Side-chain changes in a minibinder for a Gemmatimonas metal-dependent regulator

The target is a metal-dependent transcriptional regulator from an unclassified Gemmatimonas, possibly a single domain of it: MPRPVPVVNELSAAAEDCLKAIHKFAGHDGAAAIHELAPHLGLARASVSGMLGRLAEAGLAVRQSDHRVQLTAEGQRVALRTLRRHNILSCYLSAVLNFSREDADDEAERLEHAASDDVIDRMAASLRSAHRDPSGTSVPAPTVALAQPQGSTLAPER

The starting design is an 87-residue minibinder: MSKKELLKKIFKKFIKVVKKNNPSPEITKKLTKILKAAAKKYLKSEDGESSPDKFFKAIYDFMDKNVEDEEDYFIMMLLLIELKKEL

Backbone model:
Amino acid sequence: MPRPVPVVNELSAAAEDCLKAIHKFAGHDGAAAIHELAPHLGLARASVSGMLGRLAEAGLAVRQSDHRVQLTAEGQRVALRTLRRHNILSCYLSAVLNFSREDADDEAERLEHAASDDVIDRMAASLRSAHRDPSGTSVPAPTVALAQPQGSTLAPER
Amino acid sequence: MSKKELLKKIFKKFIKVVKKNNPSPEITKKLTKILKAAAKKYLKSEDGESSPDKFFKAIYDFMDKNVEDEEDYFIMMLLLIELKKEL
Repeated sequence: MPRPVPVVNELSAAAEDCLKAIHKFAGHDGAAAIHELAPHLGLARASVSGMLGRLAEAGLAVRQSDHRVQLTAEGQRVALRTLRRHNILSCYLSAVLNFSREDADDEAERLEHAASDDVIDRMAASLRSAHRDPSGTSVPAPTVALAQPQGSTLAPER
Repeated sequence: MSKKELLKKIFKKFIKVVKKNNPSPEITKKLTKILKAAAKKYLKSEDGESSPDKFFKAIYDFMDKNVEDEEDYFIMMLLLIELKKEL
């Protein structure tokens, strides 16, 4: 029986945050110290160690020692893709939705793990075209709620 | 406010934004070079508008031509959004 390999788009938020952290803390040799990852992620070292094991099994990281970890090429692609979502979301929240810099960063951290690449690509395109309009970032989004029929009740998520 | 006075205000605020956000030295160097180039073009423009929007448009025009790395582009945009809000 072939072992199931997790699909990249099904990684947990914690796994994506871990991959971003490894990328952020990687030294010139491409490896990050595990003792820096745990406090950054707000996790116990045992939890980080367990997650690194799962990332290694998925082919996203390689443990170089008990103390150091490096991203694989695929792990780096996932980390950079997650970072890309974060930065574009932060720009959009700040420029279009007028969040403060700090609030935009906090909200981007929540949204980046769920946002599709298609949404992010459209946001990126919108941001690039906005500065060609002299009123670009100050153009209010349509804030008048279009009365949409509330066809669904306030049902819990199924 | 004159174009020169506006630029002096913007560059003072830019220094503060850089200190607050502590971007990489490479990002800081690239963005500073772009701001200086945009300032030169902005000062030479003959239109009667002396608004920050014209200066920021010049910055983004230079970024579109000179910043090929998407990650660098949006990191720079984050800094510019904050800079503009502080004006």

The site is mostly helical. The binder's fourth helix lays F74, M77, L78 and I81 on a largely nonpolar patch around the target's I88, C91 and L127. Flanking them, binder E70 and E82 form salt bridges with target R84 and R101, and binder K85 hydrogen-bonds to the target backbone at S94 and F99. All structures and binding effects here are computed, not measured, and may be mistaken. Each trial alters the best design so far, called the template, and is compared with it.

Trial 1, N21W+Y60N+I75S, is expected to hurt badly. On the binder's first helix, W21 rests against target R101 and E102 where asparagine had hydrogen-bonded to R101. N60, on the third helix, adds hydrogen bonds to target H131, but the binder shifts, losing E82's salt bridge and K85's bond to the target's S94 backbone. The new contacts apparently cannot compensate.

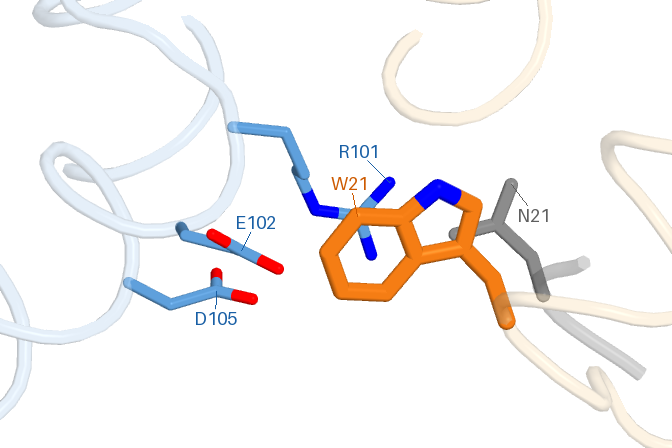
N21W beside target R101, E102 and D105, with the old side chain gray, the new one orange and target residues blue. Only one of the repeated predictions is pictured each time, with dashes for its possible hydrogen bonds; only those that persist from model to model count as bonds in the text.

Trial 2 makes D53A+F74H+K85S, and a large loss is expected. No reliable placement emerges. Binder D53 had no lasting contact, but F74 lay against target I88, C91, A124 and L127. Polar histidine probably suits that patch poorly, and serine may be too short for K85's backbone bonds.

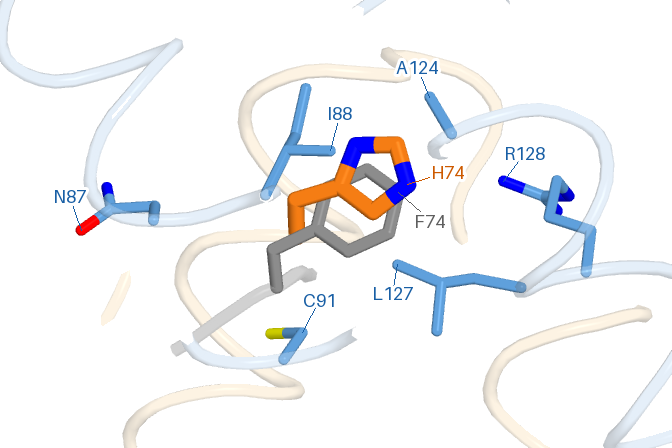
F74H among target I88, C91, A124 and L127.

In trial 3, D64N+F74Q+K84E is expected to hurt greatly. The binder's position is again uncertain. Its D64 and K84 had little or no target contact, so suspicion falls on trading F74's ring for an amide, which is costly to bury without hydrogen-bond partners.

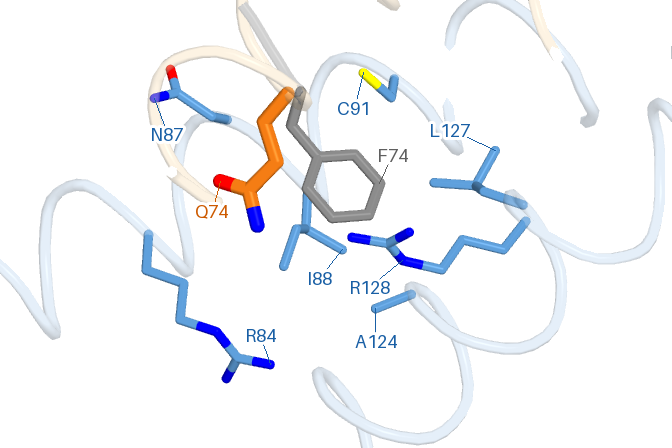
F74Q, overlaid on the template's pose, near target I88, C91 and L127.

Trial 4 brings Y60A+E82K, expected to hurt severely. The complex cannot be modelled with confidence. Alanine removes the ring that rested on target H131, while lysine puts a positive charge beside positive target R101. Either could be responsible.

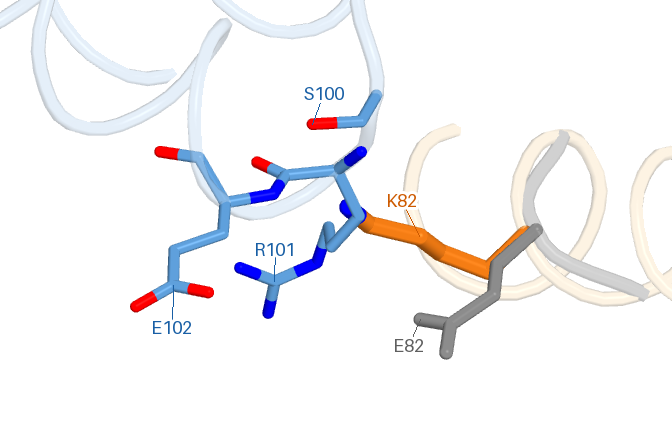
E82K, overlaid on the template's pose, beside target S100, R101 and E102.

Trial 5, E71N+I75E+L78Y, is expected to help. Binder E71 only grazed the target, whereas N71 sits against target L83 and R84 and hydrogen-bonds to N87. Y78 keeps leucine's contacts with target S90 and C91 and adds a hydrogen bond to the R101 backbone, while E75 stays peripheral. The binder shifts, bringing F74 against target N87 and R128 but breaking E82's salt bridge. Combining packing with hydrogen bonding plausibly explains the gain, and all three substitutions enter the template.

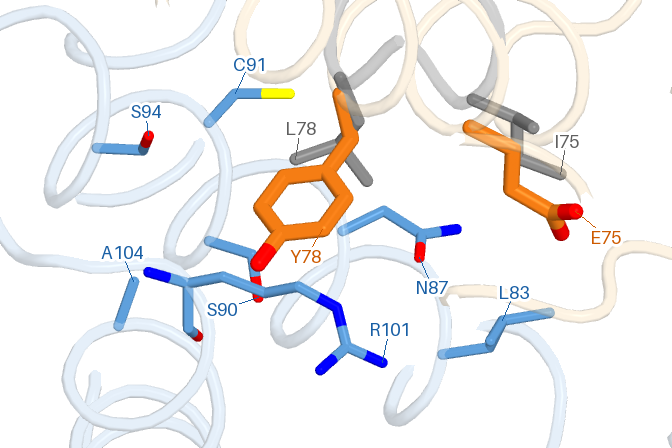
L78Y and I75E near target L83, N87, S90, C91 and R101.

Trial 6 tries N71Q+E75K+Y78K, which is expected to hurt. Binder K78 bridges to target D105 and bonds to N87, and E82's salt bridge returns. However, the longer Q71 loses asparagine's fit, the tyrosine ring is gone, and F74 leaves target N87 and R128. Extra charge pairs do not seem to replace close packing.

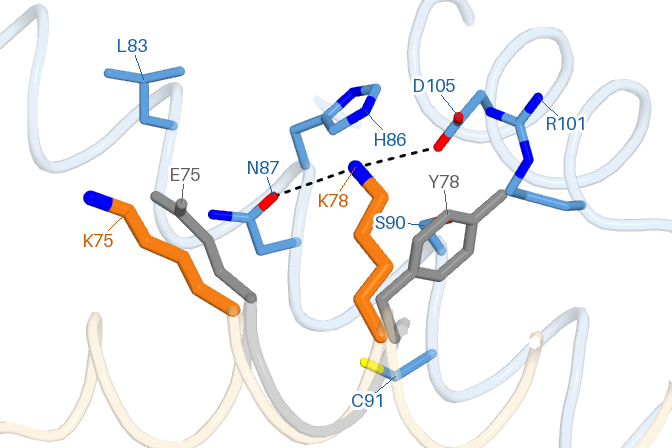
Y78K and E75K near target N87, C91, R101 and D105.

For trial 7, Y60E+E70S, the expected harm is large. Binder E60 scarcely reaches target H131, and S70 offers target R84 a hydrogen bond in place of packing and a salt bridge. The binder moves, and its Y73 loses a hydrogen bond to target H131. Weakening two separate supports may unsettle the whole interface.

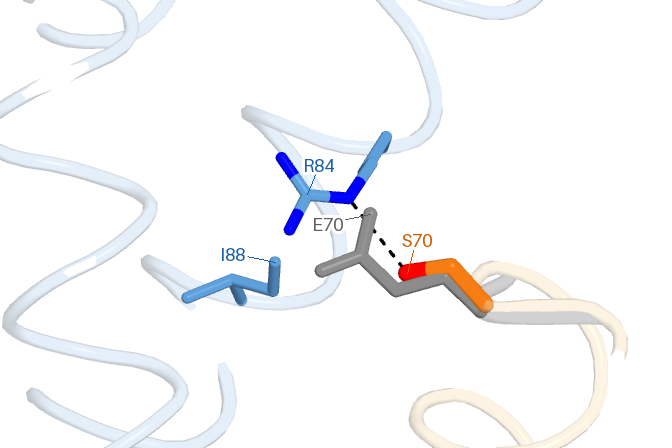
E70S near target R84 and I88, with the earlier binder overlaid on the new pose.

With E75Q+K85Y, trial 8 is expected to hurt considerably. Binder position 75 stays marginal, but Y85 makes no lasting contact where lysine bonded to target S94 and F99. Binder N71 also loses its bond to target N87, though E82 regains its bridge. Lysine's flexible reach and ammonium group probably suit those backbone oxygens better than a rigid ring.

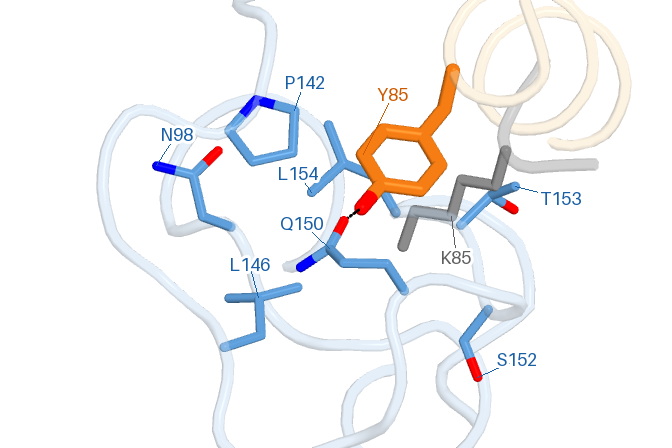
K85Y with target N98, P142, L146 and Q150 among the residues drawn.

Trial 9, N71H+M77F+Y78H, is expected to hurt. Binder F77 covers target C91 and L127 as methionine did, and H78 still packs and hydrogen-bonds around target R101. H71, however, loses steady contact altogether, and K85 gives up its bond to the target's S94 backbone. Those losses are the likelier cause.

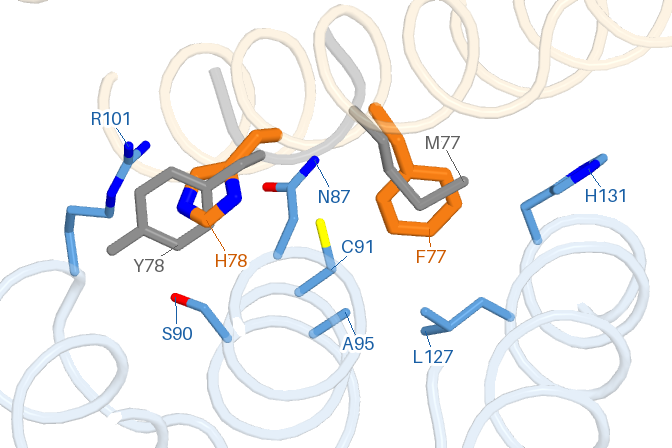
Y78H and M77F near target S90, C91, R101 and L127.

Y60S+E75D, in trial 10, is also expected to hurt. Binder S60 still touches target H131 and D75 gains a hydrogen bond to target N87, but Y73's bond to H131 and F74's packing on N87 disappear. With new contacts forming elsewhere too, the cause is unclear, though serine offers far less surface than tyrosine.

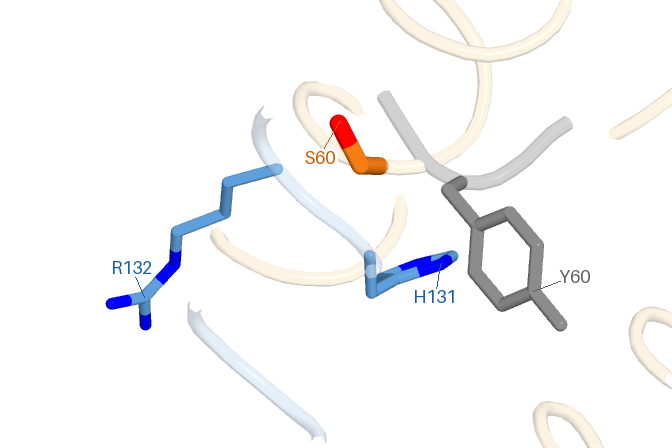
Y60S beside target H131 and R132.

Trial 11 combines E70F+K85Y and is expected to hurt sharply. No dependable binding arrangement is found. Aromatic rings replace the charges at both ends of the binder's contact strip, presumably forfeiting the bridge to target R84 and the bonds to S94 and F99.

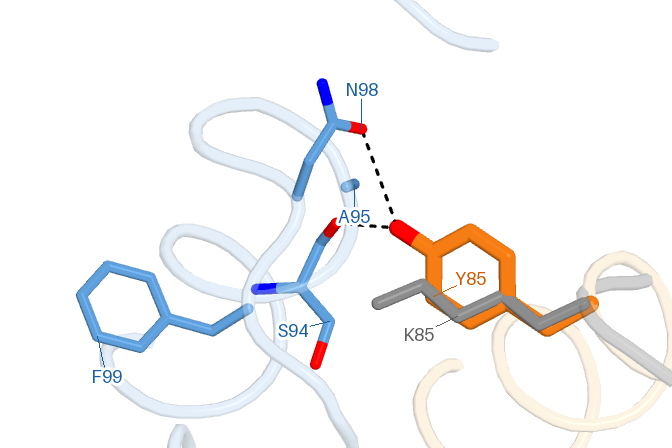
K85Y near target S94, A95, N98 and F99.

Heavy harm is expected from trial 12, D64W+N71W. Where the binder sits is unresolved. Its D64 only brushed target R128, H131 and R132, but N71 fitted against L83, R84 and N87. Tryptophan may be too bulky there, in keeping with the lost contacts of glutamine and histidine.

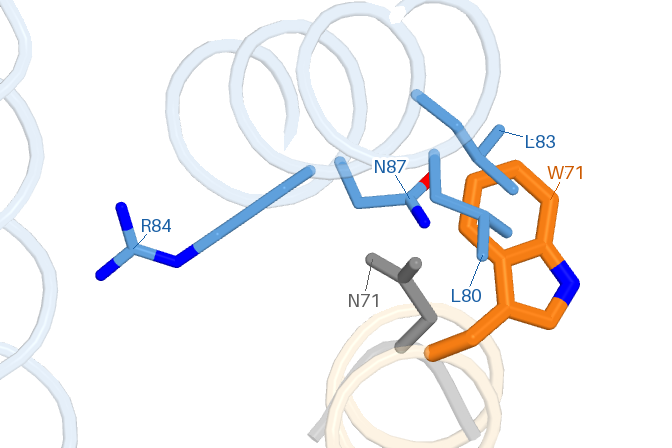
N71W, overlaid on the template's pose, near target L80, L83, R84 and N87.

Trial 13, E70Y+E75S+E82W, is expected to hurt. Binder Y70 lies on target R84 but cannot form a salt bridge. S75 bonds to target N87, and W82 spreads over target S94, S100 and R101, bonding to S94. Meanwhile binder Y73, Y78 and K85 each lose hydrogen bonding, so the added bulk may disturb its neighbours.

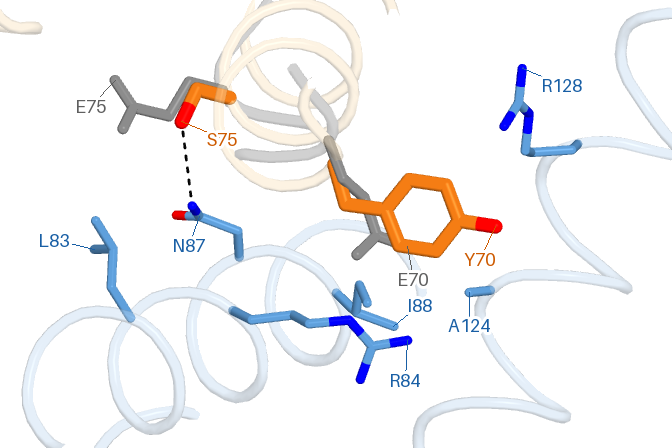
E70Y and E75S near target L83, R84, N87 and I88.

In trial 14, D64L+E82D is expected to hurt. Binder L64 settles on target H131 and D82 restores a salt bridge to target R101, while N71 loses its bond to target N87. These contacts do not clearly explain the decline.

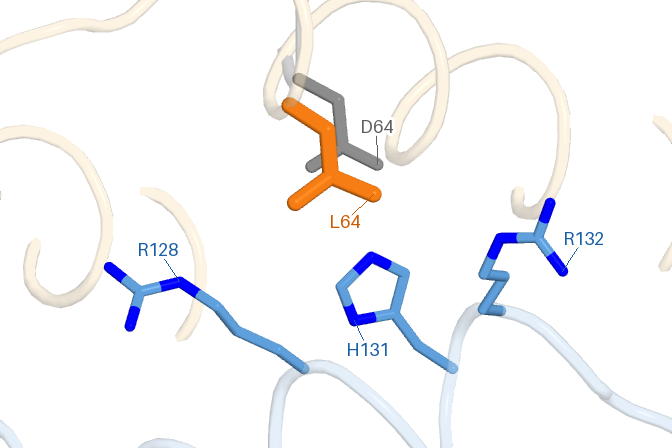
D64L beside target R128, H131 and R132.

Trial 15, L79N+E82D, is expected to help. Binder D82 both packs against and bridges to target R101, where glutamate only packed. N79 just brushes R101, which leucine did not steadily contact. Binder Y78 gains packing and a hydrogen bond with target D105, and K57 meets target P134, although F74 leaves R128. Since E82D also appeared in trial 14, its value seems to depend on the accompanying substitution. Both changes are kept.

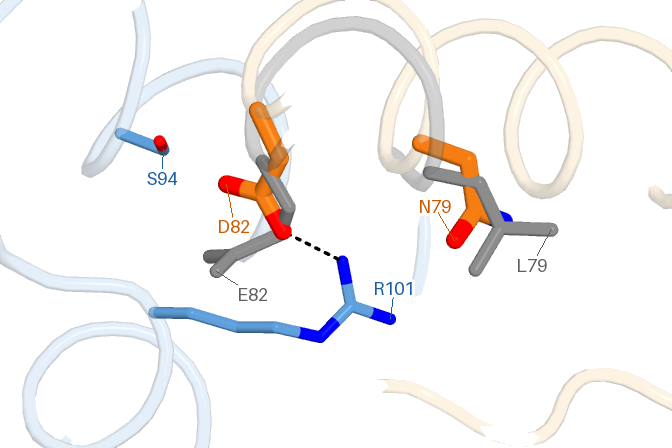
E82D and L79N near target S94 and R101.

The best design overall carries E71N+I75E+L78Y+L79N+E82D. It has a confidently modelled interface and is expected to bind far better than the start: MSKKELLKKIFKKFIKVVKKNNPSPEITKKLTKILKAAAKKYLKSEDGESSPDKFFKAIYDFMDKNVEDENDYFEMMYNLIDLKKEL

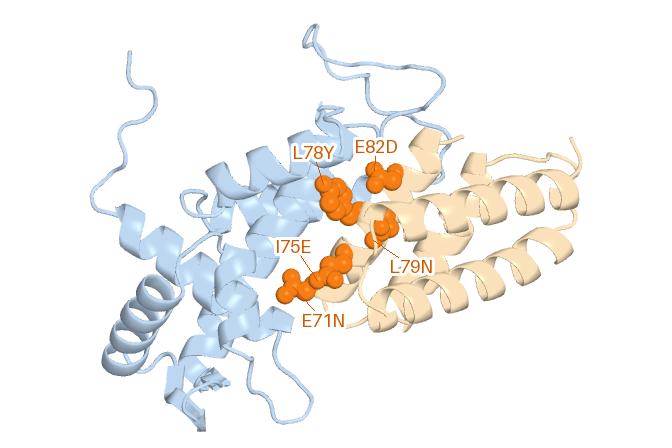
The final complex, with the target pale blue, the binder pale orange and side chains that differ from the start as orange spheres.

The predictions favor a nonpolar centre with well-fitted polar groups around it, although no substitution was tested alone. Binder F74, M77 and I81 cover the target's I88, C91, A95 and L127. Tyrosine at binder 78 packs on target S90 and C91 while bonding to R101 and D105, and compact asparagine at 71 fits against target L83, R84 and N87. At the edges, the predictions favor glutamate at binder 70 for target R84, aspartate at 82 (alongside N79) for target R101, lysine at 85 for the target's S94 and F99 backbone, and tyrosine at 60 on target H131. They disfavor polar replacements for binder F74, larger side chains at 71, a positive charge facing target R101, and aromatic rings in place of the flanking charges.